Scientist: The surface our antibody Fv covers is a helical face of the flagellar protein FliJ from Lachnospiraceae, where charged and polar side chains lie among hydrophobic ones.

The target is: MKKFKYSLETVYQFKLQVLDKVKEEYAIKQQEVLNQQSLINRLQEELFHYEEEFERVKQEGASIETIMMYVNGIERMEKRIGKEKDELIRRTVIAEEKKREVIKANVDTNAFEKLKEKKLEEYRVQGQKAEEQFIEEFVSHAMKA

The starting Fv is: VH: QVQLQESGPGLVKPSETLSLTCTVSGFPVNEYSWHWVRQAPGKGLEWLGVISSDETTLYNTPFTSRLTISVDTSKNQFSLKLSSVTAADTAVYYCARHKYTAIDHWGQGTLVTVSS VL: EIVLTQSPDFQSVTPKEKVTITCRASQSVSSNLHWYQQKPDQSPKLLIKHANRLESGIPSRFSGSGSGTDFTLTINSLEAEDAATYYCQQSQQVPLTFGQGTKLEIK

Predicted complex (target, then binder):
């Protein structure tokens, strides 16, 4: 009983450790998604500011060279934001994969917990029957004598 | 000038695979990210998924097991396949371009009816 | 998933009046909110990107404002051609989501 219960508890504690580890890994990947969204938001604010500067420059009068500098800069900033959005998609896929690992580990842990409870009850009942059978055999043997 | 044209069968039987193609004119398909969005009759817009310029795909959660988005750069097209369709999949399907910061162009849409 | 709730669902409006449509996000989308116009039997058309940036070719009577969770689309002097359904859409996180739509009719 004691050794059997200890063995089941040891496996259960290992499954809990695995679950905690995958939860931590998911949290890290989720934070990477949030960090990437923050970067995109900051770049969008910089682009907005740059576009406002361009409007002021156009109103004040500007050389063709200056106008083209802003047009090319806006294009470059927009392309950068697009690339960072592609990275956000990639990080999101990775985070979703980790989320599925957490779900799987949680299901596995819960399933083992239920199995552990069932096996401990079965072992207890078997032990009780074995003890009863031993007593009956001991009494029977003693009565022959 | 960018033009998007959806094409495919307008009628699909339940349990079969809905297959649509979006033909892109004006720009190489591998230069942008591309979305599929649908709209059930009389209802609002529902995002299905995206394929990025590097062909990474991401699908809306209800569709992850049934949806495939792919690109064919030689034909300048991208495609949608939705398996195991039901009447609930009856909708107008739109392809759309994501130009850097926003979805800026939509195809004209194609109605797909799921009926026996 | 970020839910976008528009108000009103429907509005009947007199020409040349000011129209205001709101969109409320269930959590912050920063400025990653976009507005689309969809006329009957047509595909959506981008009006406003990133809360307040008017798309090229869109009349200046359209404007957008807001950040975080509360956003507004304004049509300053309604034209007959503006009768349509209007949708907000967030791109802060996947899945991308749309508001339920606001239908505008001309009285």
């Amino acid at each position: 009983m004691k050794k059997f219960k200890y063995s089941l508890e040891t496996v259960y504690q290992f499954k809990l450790q695995v679950l905690d580890k995958v939860k931590e890994e998911y949290a890290i990947k989720q934070q990477e998604v949030l960090n990437q969204q923050s970067l995109i938001n900051r770049l969008q604010e910089e682009l907005f500011h740059y576009e406002e500067e361009f409007e002021r420059v156009k109103q004040e009068g500007a050389s063709i060279e200056t106008i083209m500098m802003y047009v090319n800069g806006i294009e470059r900033m927009e392309k950068r934001i697009g690339k960072e959005k592609d990275e956000l998609i990639r990080r999101t896929v990775i985070a979703e994969e980790k989320k599925r690992e957490v779900i799987k580990a949680n299901v596995d842990t819960n399933a083992f917990e239920k199995l552990k409870e069932k096996k401990l009850e079965e072992y207890r009942v078997q032990g009780q029957k074995a003890e009863e059978q031993f007593i009956e055999e001991f009494v029977s043997h003693a009565m022959k004598a | 000038q960018v033009q998007l044209q959806e094409s495919g069968p307008g009628l699909v039987k339940p349990s079969e695979t809905l297959s649509l193609t979006c033909t892109v004119s004006g720009f190489p398909v591998n230069e942008y990210s591309w979305h599929w969005v649908r709209q059930a009759p009389g209802k609002g817009l529902e995002w299905l998924g995206v394929i990025s310029s590097d062909e990474t795909t991401l699908y809306n959660t209800p569709f992850t097991s049934r949806l495939t988005i792919s690109v064919d750069t030689s034909k300048n097209q991208f495609s949608l396949k939705l398996s195991s369709v039901t009447a609930a999949d009856t909708a107008v399907y739109y392809c759309a371009r994501h130009k850097y910061t926003a979805i800026d162009h939509w195809g004209q849409g194609t109605l797909v009816t799921v009926s026996s | 998933e970020i839910v976008l709730t528009q108000s009103p669902d429907f509005q009947s409006v007199t020409p040349k009046e000011k129209v205001t449509i709101t969109c409320r996000a269930s959590q912050s989308v920063s400025s990653n909110l976009h507005w689309y116009q969809q006329k009957p039997d047509q595909s959506p058309k981008l009006l406003i990107k990133h809360a307040n940036r008017l798309e090229s070719g869109i009349p200046s009577r359209f404007s957008g404002s807001g950040s975080g969770t509360d956003f507004t689309l304004t049509i300053n002097s309604l034209e007959a051609e503006d009768a349509a359904t209007y949708y907000c859409q967030q791109s802060q996180q996947v899945p991308l989501t749309f508001g339920q739509g606001t239908k505008l009719e001309i009285k």

Colleague: All structures and effects here come from computation, with nothing measured experimentally. Numbering runs sequentially along each chain. Binder residues are marked VH or VL, and the rest belong to the target.

Scientist: What does VH Leu58→Ile, in CDR-H2, do?

Colleague: It scores below the start, which remains our template. Isoleucine keeps the hydrophobic character but branches closer to the backbone. Neither design has a reliable pose, so contacts cannot explain the difference.

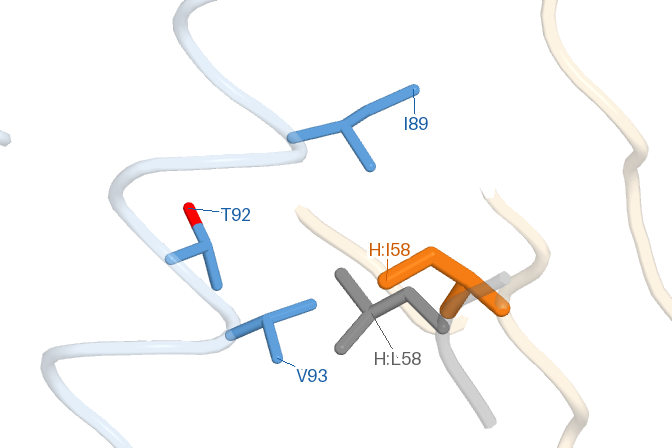
VH Leu58→Ile near target Ile89, Thr92 and Val93, with the old side chain gray, the new one orange and target residues blue. In every panel, a dashed line is a polar contact in that particular model; the description keeps to bonds found in a majority of the models.

Scientist: And VH Ser53→Tyr, in the same loop?

Colleague: Predicted affinity is lower, so the serine stays. A small hydroxyl side chain becomes a bulky aromatic one, but the docking is too uncertain to say what either touches.

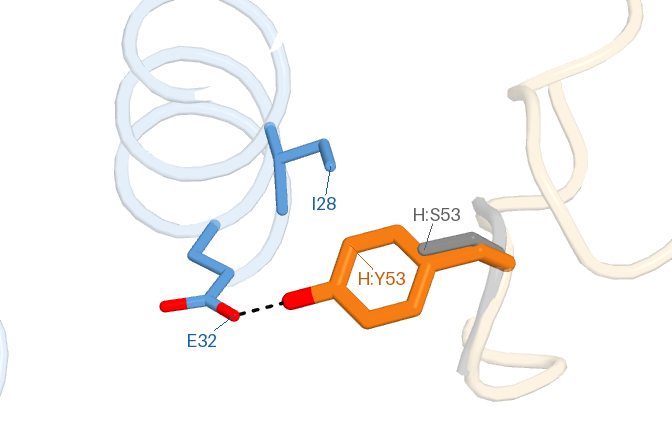
VH Ser53→Tyr with target Ile28 and Glu32, the old binder laid onto the new pose.

Scientist: What about VL Asn32→Tyr, in CDR-L1?

Colleague: That is expected to hurt and is left out. The ring needs more room than the amide, though without a trustworthy pose the cause remains open.

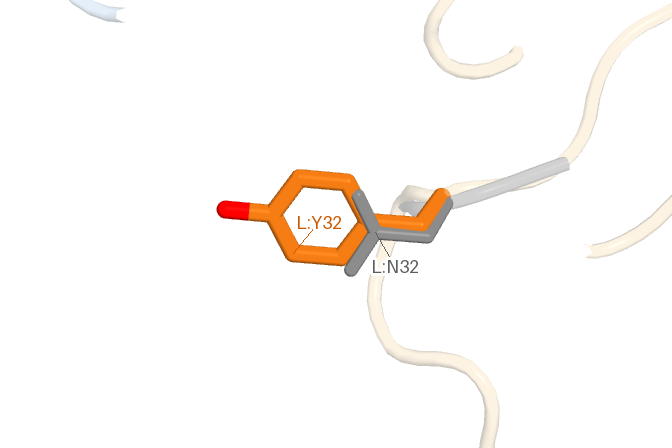
VL Asn32→Tyr, the old binder laid onto the new pose, with no target residue close enough to draw.

Scientist: How does VL Val94→Ala, in CDR-L3, fare?

Colleague: It scores far above the start and becomes the template. The Fv now has a credible pose, in which VL Ala94 grazes target Thr92. So light a contact hardly explains the gain. Perhaps removing valine's branches lets the loop settle against the helix.

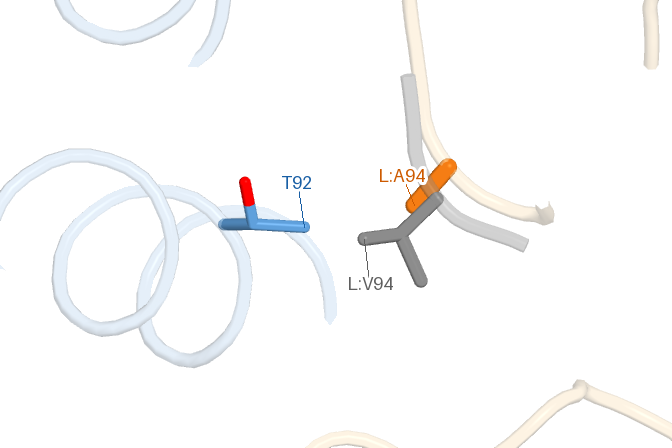
VL Val94→Ala beside target Thr92.

Scientist: Suppose we combine VH Thr56→Ile, VH His98→Tyr and VL Ser30→Gly.

Colleague: Predicted affinity is about the same, and the template stays. In CDR-H2, VH Ile56 keeps threonine's contact with target Ile89 and also reaches Arg90. In CDR-H3, either ring at VH position 98 rests against Lys85, while VL Gly30 gives up a faint contact with Asn41. Elsewhere, VH Tyr100 meets Ile81, and VL His50 trades packing against Gln44 for a hydrogen bond to Glu45. The effects may be small or may cancel.

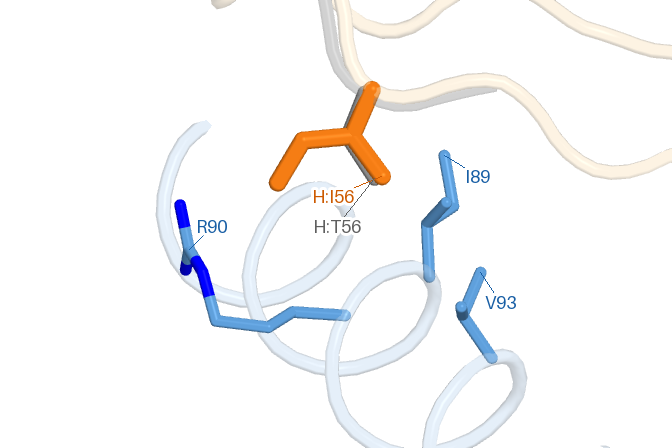
VH Thr56→Ile with target Ile89, Arg90 and Val93.

Scientist: What happens with VH Ser53→Asn, VH His98→Lys and VL Ser30→Gln?

Colleague: Together they are predicted to weaken binding greatly, and none is kept. In the template, VH Ser53 hydrogen-bonds to target Asp86, VH His98 lies against Lys85, and VL Ser30 brushes Asn41. The variant cannot be placed reliably. A lysine facing Lys85 could be repelled, but no single substitution can be blamed.

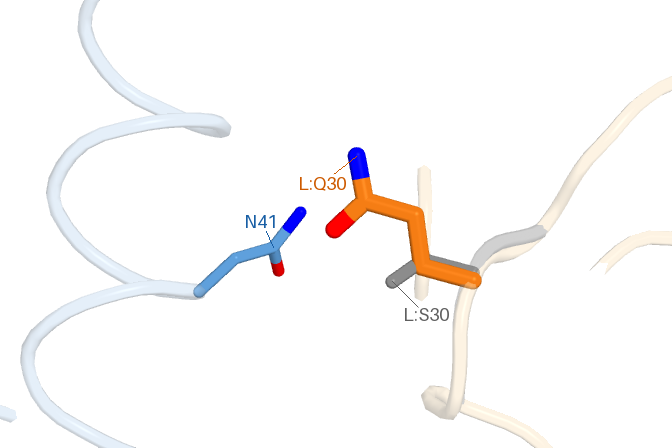
VL Ser30→Gln near target Asn41, the variant laid onto the earlier design's pose.

Scientist: And VL Ser91→Asp, in CDR-L3?

Colleague: Predicted affinity is much higher, making this the new template. The serine only skims target Gln37, whereas the aspartate forms a salt bridge with Lys85. Giving that positive charge a partner appears to outweigh the loss of VL His50's packing against Gln44.

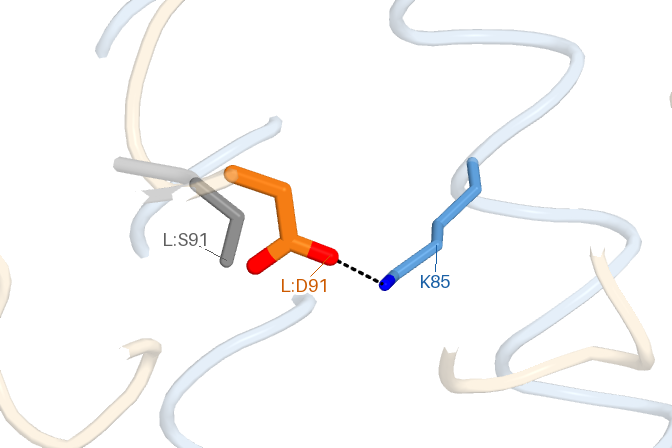
VL Ser91→Asp with target Lys85.

Scientist: What does VH Trp34→Leu do in CDR-H1?

Colleague: It is predicted to destabilize the complex, so tryptophan stays. Neither residue touches the target consistently, yet VH Tyr100 loses contact with Gly82. The large ring may support the binding loops from within the domain.

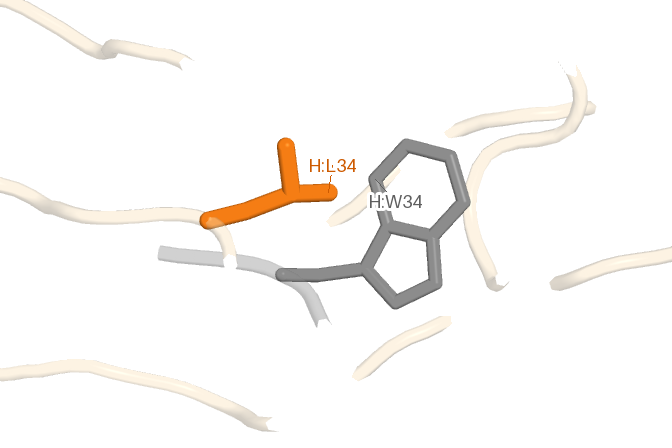
VH Trp34→Leu, with no target residue close enough to draw.

Scientist: How about VH Leu58→Asn, VH Tyr100→Trp and VL Ser30→Tyr together?

Colleague: The variant scores far below the template and is dropped. VH Leu58 packs against target Thr92 and Val93, while the polar asparagine only grazes Ile89 and Val93. In CDR-H3, VH Trp100 keeps Glu78 and Lys79 but loses Gly82, and VL Tyr30 leans on Gln37 instead of brushing Asn41.

The whole pose shifts. VL Lys49 and VL Arg53 gain salt bridges to Glu78, but VH Val50 and VH Thr56 leave Ile89, and VH Ser53 loses its bond to Asp86. Loosening CDR-H2 plausibly costs more than the new charge pairs return.

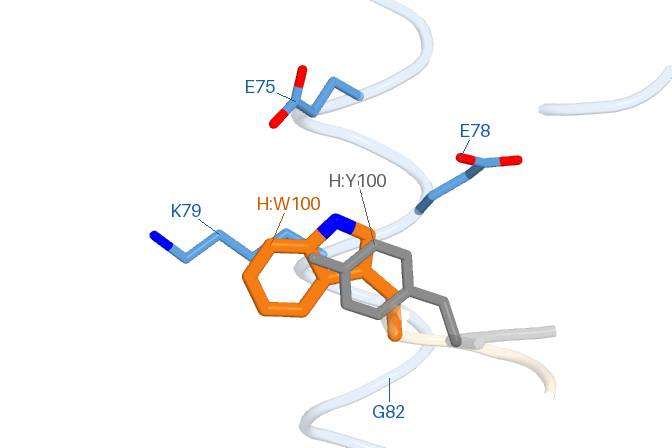
VH Tyr100→Trp with target Glu75, Glu78, Lys79 and Gly82.

Scientist: What comes of VL Ser31→Arg, in CDR-L1?

Colleague: It scores about level with the template and is not adopted. Serine scarcely reaches target Glu45 and Phe48, while arginine lies against both and forms a salt bridge with Glu45. Other contacts appear too, including VL Lys49 with Glu78. However, VL His50 and VL Arg53 come off Phe48, and VH Tyr100 off Gly82, so the gains and losses seem to balance.

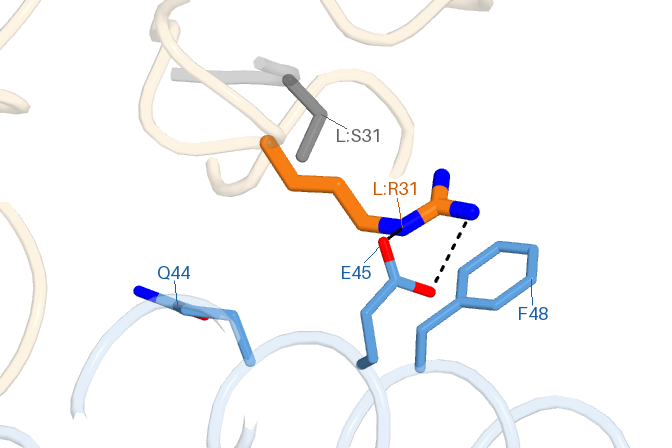
VL Ser31→Arg with target Gln44, Glu45 and Phe48.

Scientist: And VL Asp91→Trp?

Colleague: This is predicted to weaken binding, so aspartate remains. The salt bridge to target Lys85 gives way to a backbone hydrogen bond with it and packing against Lys85 and Ile89. VH Val50 and VH Thr56 lose Ile89, although VL Lys49 and VL Arg53 pair with Glu78. The ring may crowd CDR-H2 away while leaving the lysine's charge less well matched.

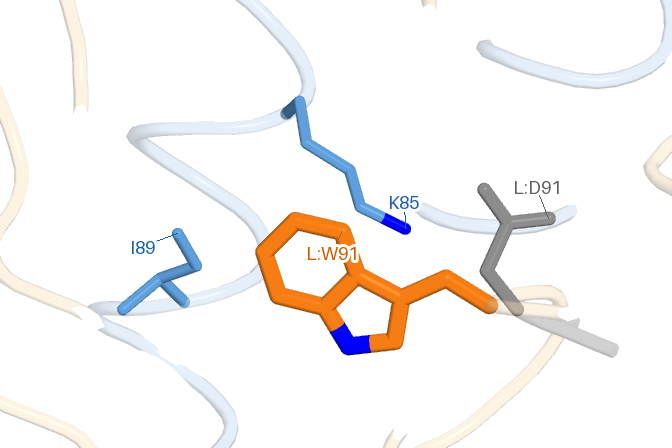
VL Asp91→Trp with target Lys85 and Ile89.

Scientist: What about its neighbor, VL Gln92→Phe?

Colleague: Predicted affinity is lower, and glutamine stays. Both residues contact target Gln37, but the phenyl ring cannot replace glutamine's hydrogen bond to Asn41. The VH contacts also rearrange: VH Ser33 loses a hydrogen bond to Asp86, while VH Tyr100 leaves Lys79 for Ile81 and Gln44. The lost polar bonds are a likely cost.

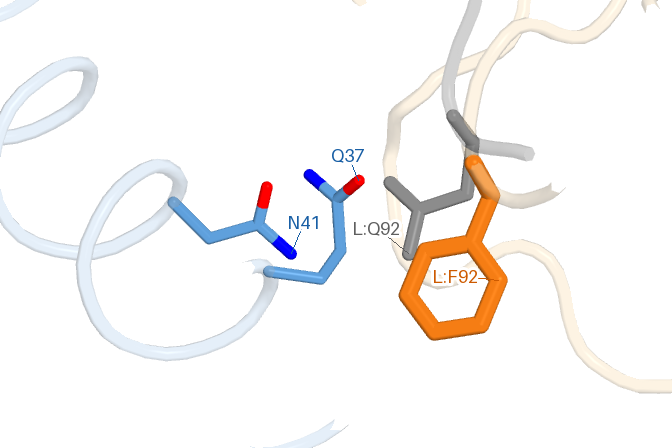
VL Gln92→Phe with target Gln37 and Asn41.

Scientist: Take VH Ser52→Asp, VH Asp54→Ser and VH Tyr100→Asp. What follows?

Colleague: They are expected to hurt badly, and the template is unchanged. Beforehand, VH Ser52 sits at the edge of target Asp86 and Ile89, VH Asp54 forms a salt bridge with Arg90, and VH Tyr100 covers Glu78, Lys79 and Gly82. Afterward there is no dependable pose. New acids near Asp86 and Glu78 could be repelled, but that cannot be separated from losing the ring and the salt bridge.

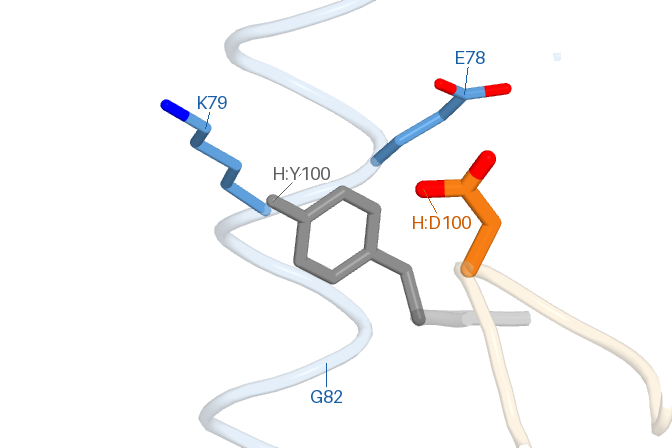
VH Tyr100→Asp with target Glu78, Lys79 and Gly82, the variant laid onto the earlier design's pose.

Scientist: How do VH Thr56→Leu, VH Leu58→Phe and VL Arg53→Pro fare?

Colleague: The combination scores below the template and is set aside. VH Leu56 keeps target Arg90 but loses Ile89, while VH Phe58 extends beyond Thr92 and Val93 to Glu96. In CDR-L2, proline gives up arginine's packing against Phe48 and its salt bridge to Glu51. The VH Asp54 bridge to Arg90 and the VL His50 hydrogen bond to Gln44 also disappear. These losses probably outweigh the added contacts, which include VL Lys49 pairing with Glu78.

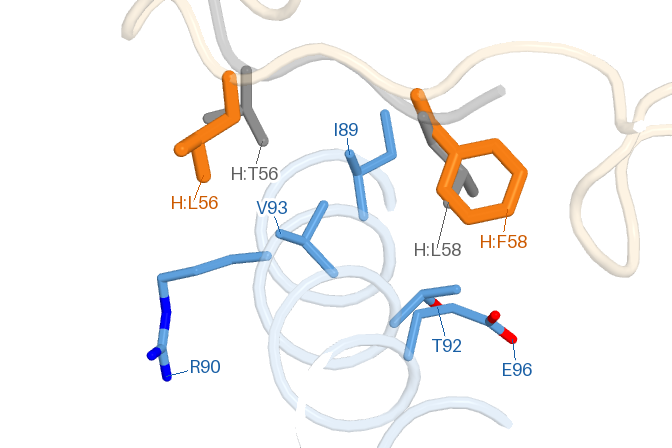
VH Leu58→Phe and VH Thr56→Leu with target Ile89, Arg90, Thr92, Val93 and Glu96.

Scientist: And VH Ser53→Thr, VH Thr56→Ile and VL Pro95→Arg?

Colleague: They are predicted to stabilize the complex, and all enter the template. VH Thr53 preserves the hydrogen bond to target Asp86 and adds packing there, while VH Ile56 covers Ile89 and Arg90 as threonine does. In CDR-L3, proline has no lasting contact, but VL Arg95 forms a salt bridge with Glu96. Among other shifts, VH Ser52 settles against Asp86 as VH Ser33 loses its bond to it. The new charge pair and closer packing may both contribute, though no variant isolates either.

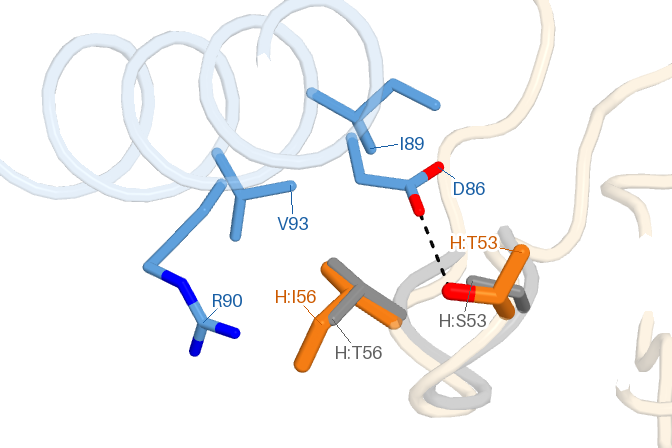
VH Thr56→Ile and VH Ser53→Thr with target Asp86, Ile89, Arg90 and Val93.

Scientist: What does VH Asp54→Lys do in CDR-H2?

Colleague: Predicted affinity is essentially unchanged, so aspartate stays. It pairs with target Arg90 but also sits near the like charge of Asp86. Lysine loses the bridge and only brushes Asp86, so relief from repulsion may offset the lost attraction. Elsewhere, VH Thr53 gains a backbone hydrogen bond to Asp86, while VH Ile56 loses Ile89 and VL Gln92 its bond to Asn41.

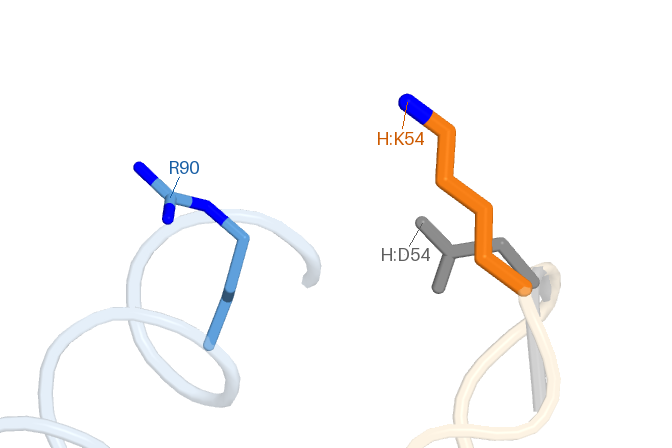
VH Asp54→Lys with target Arg90.

Scientist: Which design ranks highest overall?

Colleague: The one carrying VH Ser53→Thr, VH Thr56→Ile, VL Ser91→Asp, VL Val94→Ala and VL Pro95→Arg. It scores far above the start and has a confidently predicted interface.

Its sequence is: VH: QVQLQESGPGLVKPSETLSLTCTVSGFPVNEYSWHWVRQAPGKGLEWLGVISTDEITLYNTPFTSRLTISVDTSKNQFSLKLSSVTAADTAVYYCARHKYTAIDHWGQGTLVTVSS VL: EIVLTQSPDFQSVTPKEKVTITCRASQSVSSNLHWYQQKPDQSPKLLIKHANRLESGIPSRFSGSGSGTDFTLTINSLEAEDAATYYCQQDQQARLTFGQGTKLEIK

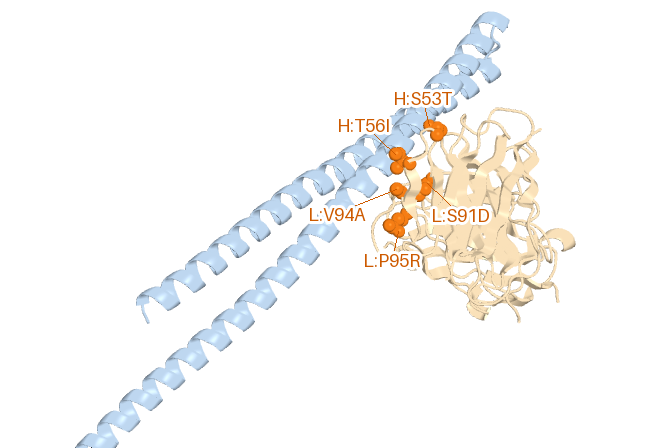
The whole final complex, with the target pale blue, the binder pale orange and side chains that differ from the start as orange spheres.

Scientist: So what does this target want from a binder?

Colleague: The predictions most clearly favor a small side chain at VL position 94, against target Leu88, Ile89 and Thr92, and an acid at VL position 91 to meet Lys85. They also prefer the hydrogen-bonding VL Gln92 beside Asn41.

With less certainty, because the evidence comes from combined substitutions, they favor VL Arg95 facing Glu96, VL Arg53 at Phe48 and Glu51, and a small hydroxyl residue at VH position 53 for Asp86. The same caution applies to hydrophobic VH Ile56 and VH Leu58 over the stretch from Ile89 to Val93, and to aromatic VH Tyr100 against Glu78 and Lys79.

They argue against bulky rings at VL positions 91 and 92, against shrinking VH Trp34, and probably against adding like charges near Lys85, Asp86 or Glu78. An extra salt bridge is not necessarily expected to help when existing packing against Ile89 or Phe48 is lost along the way.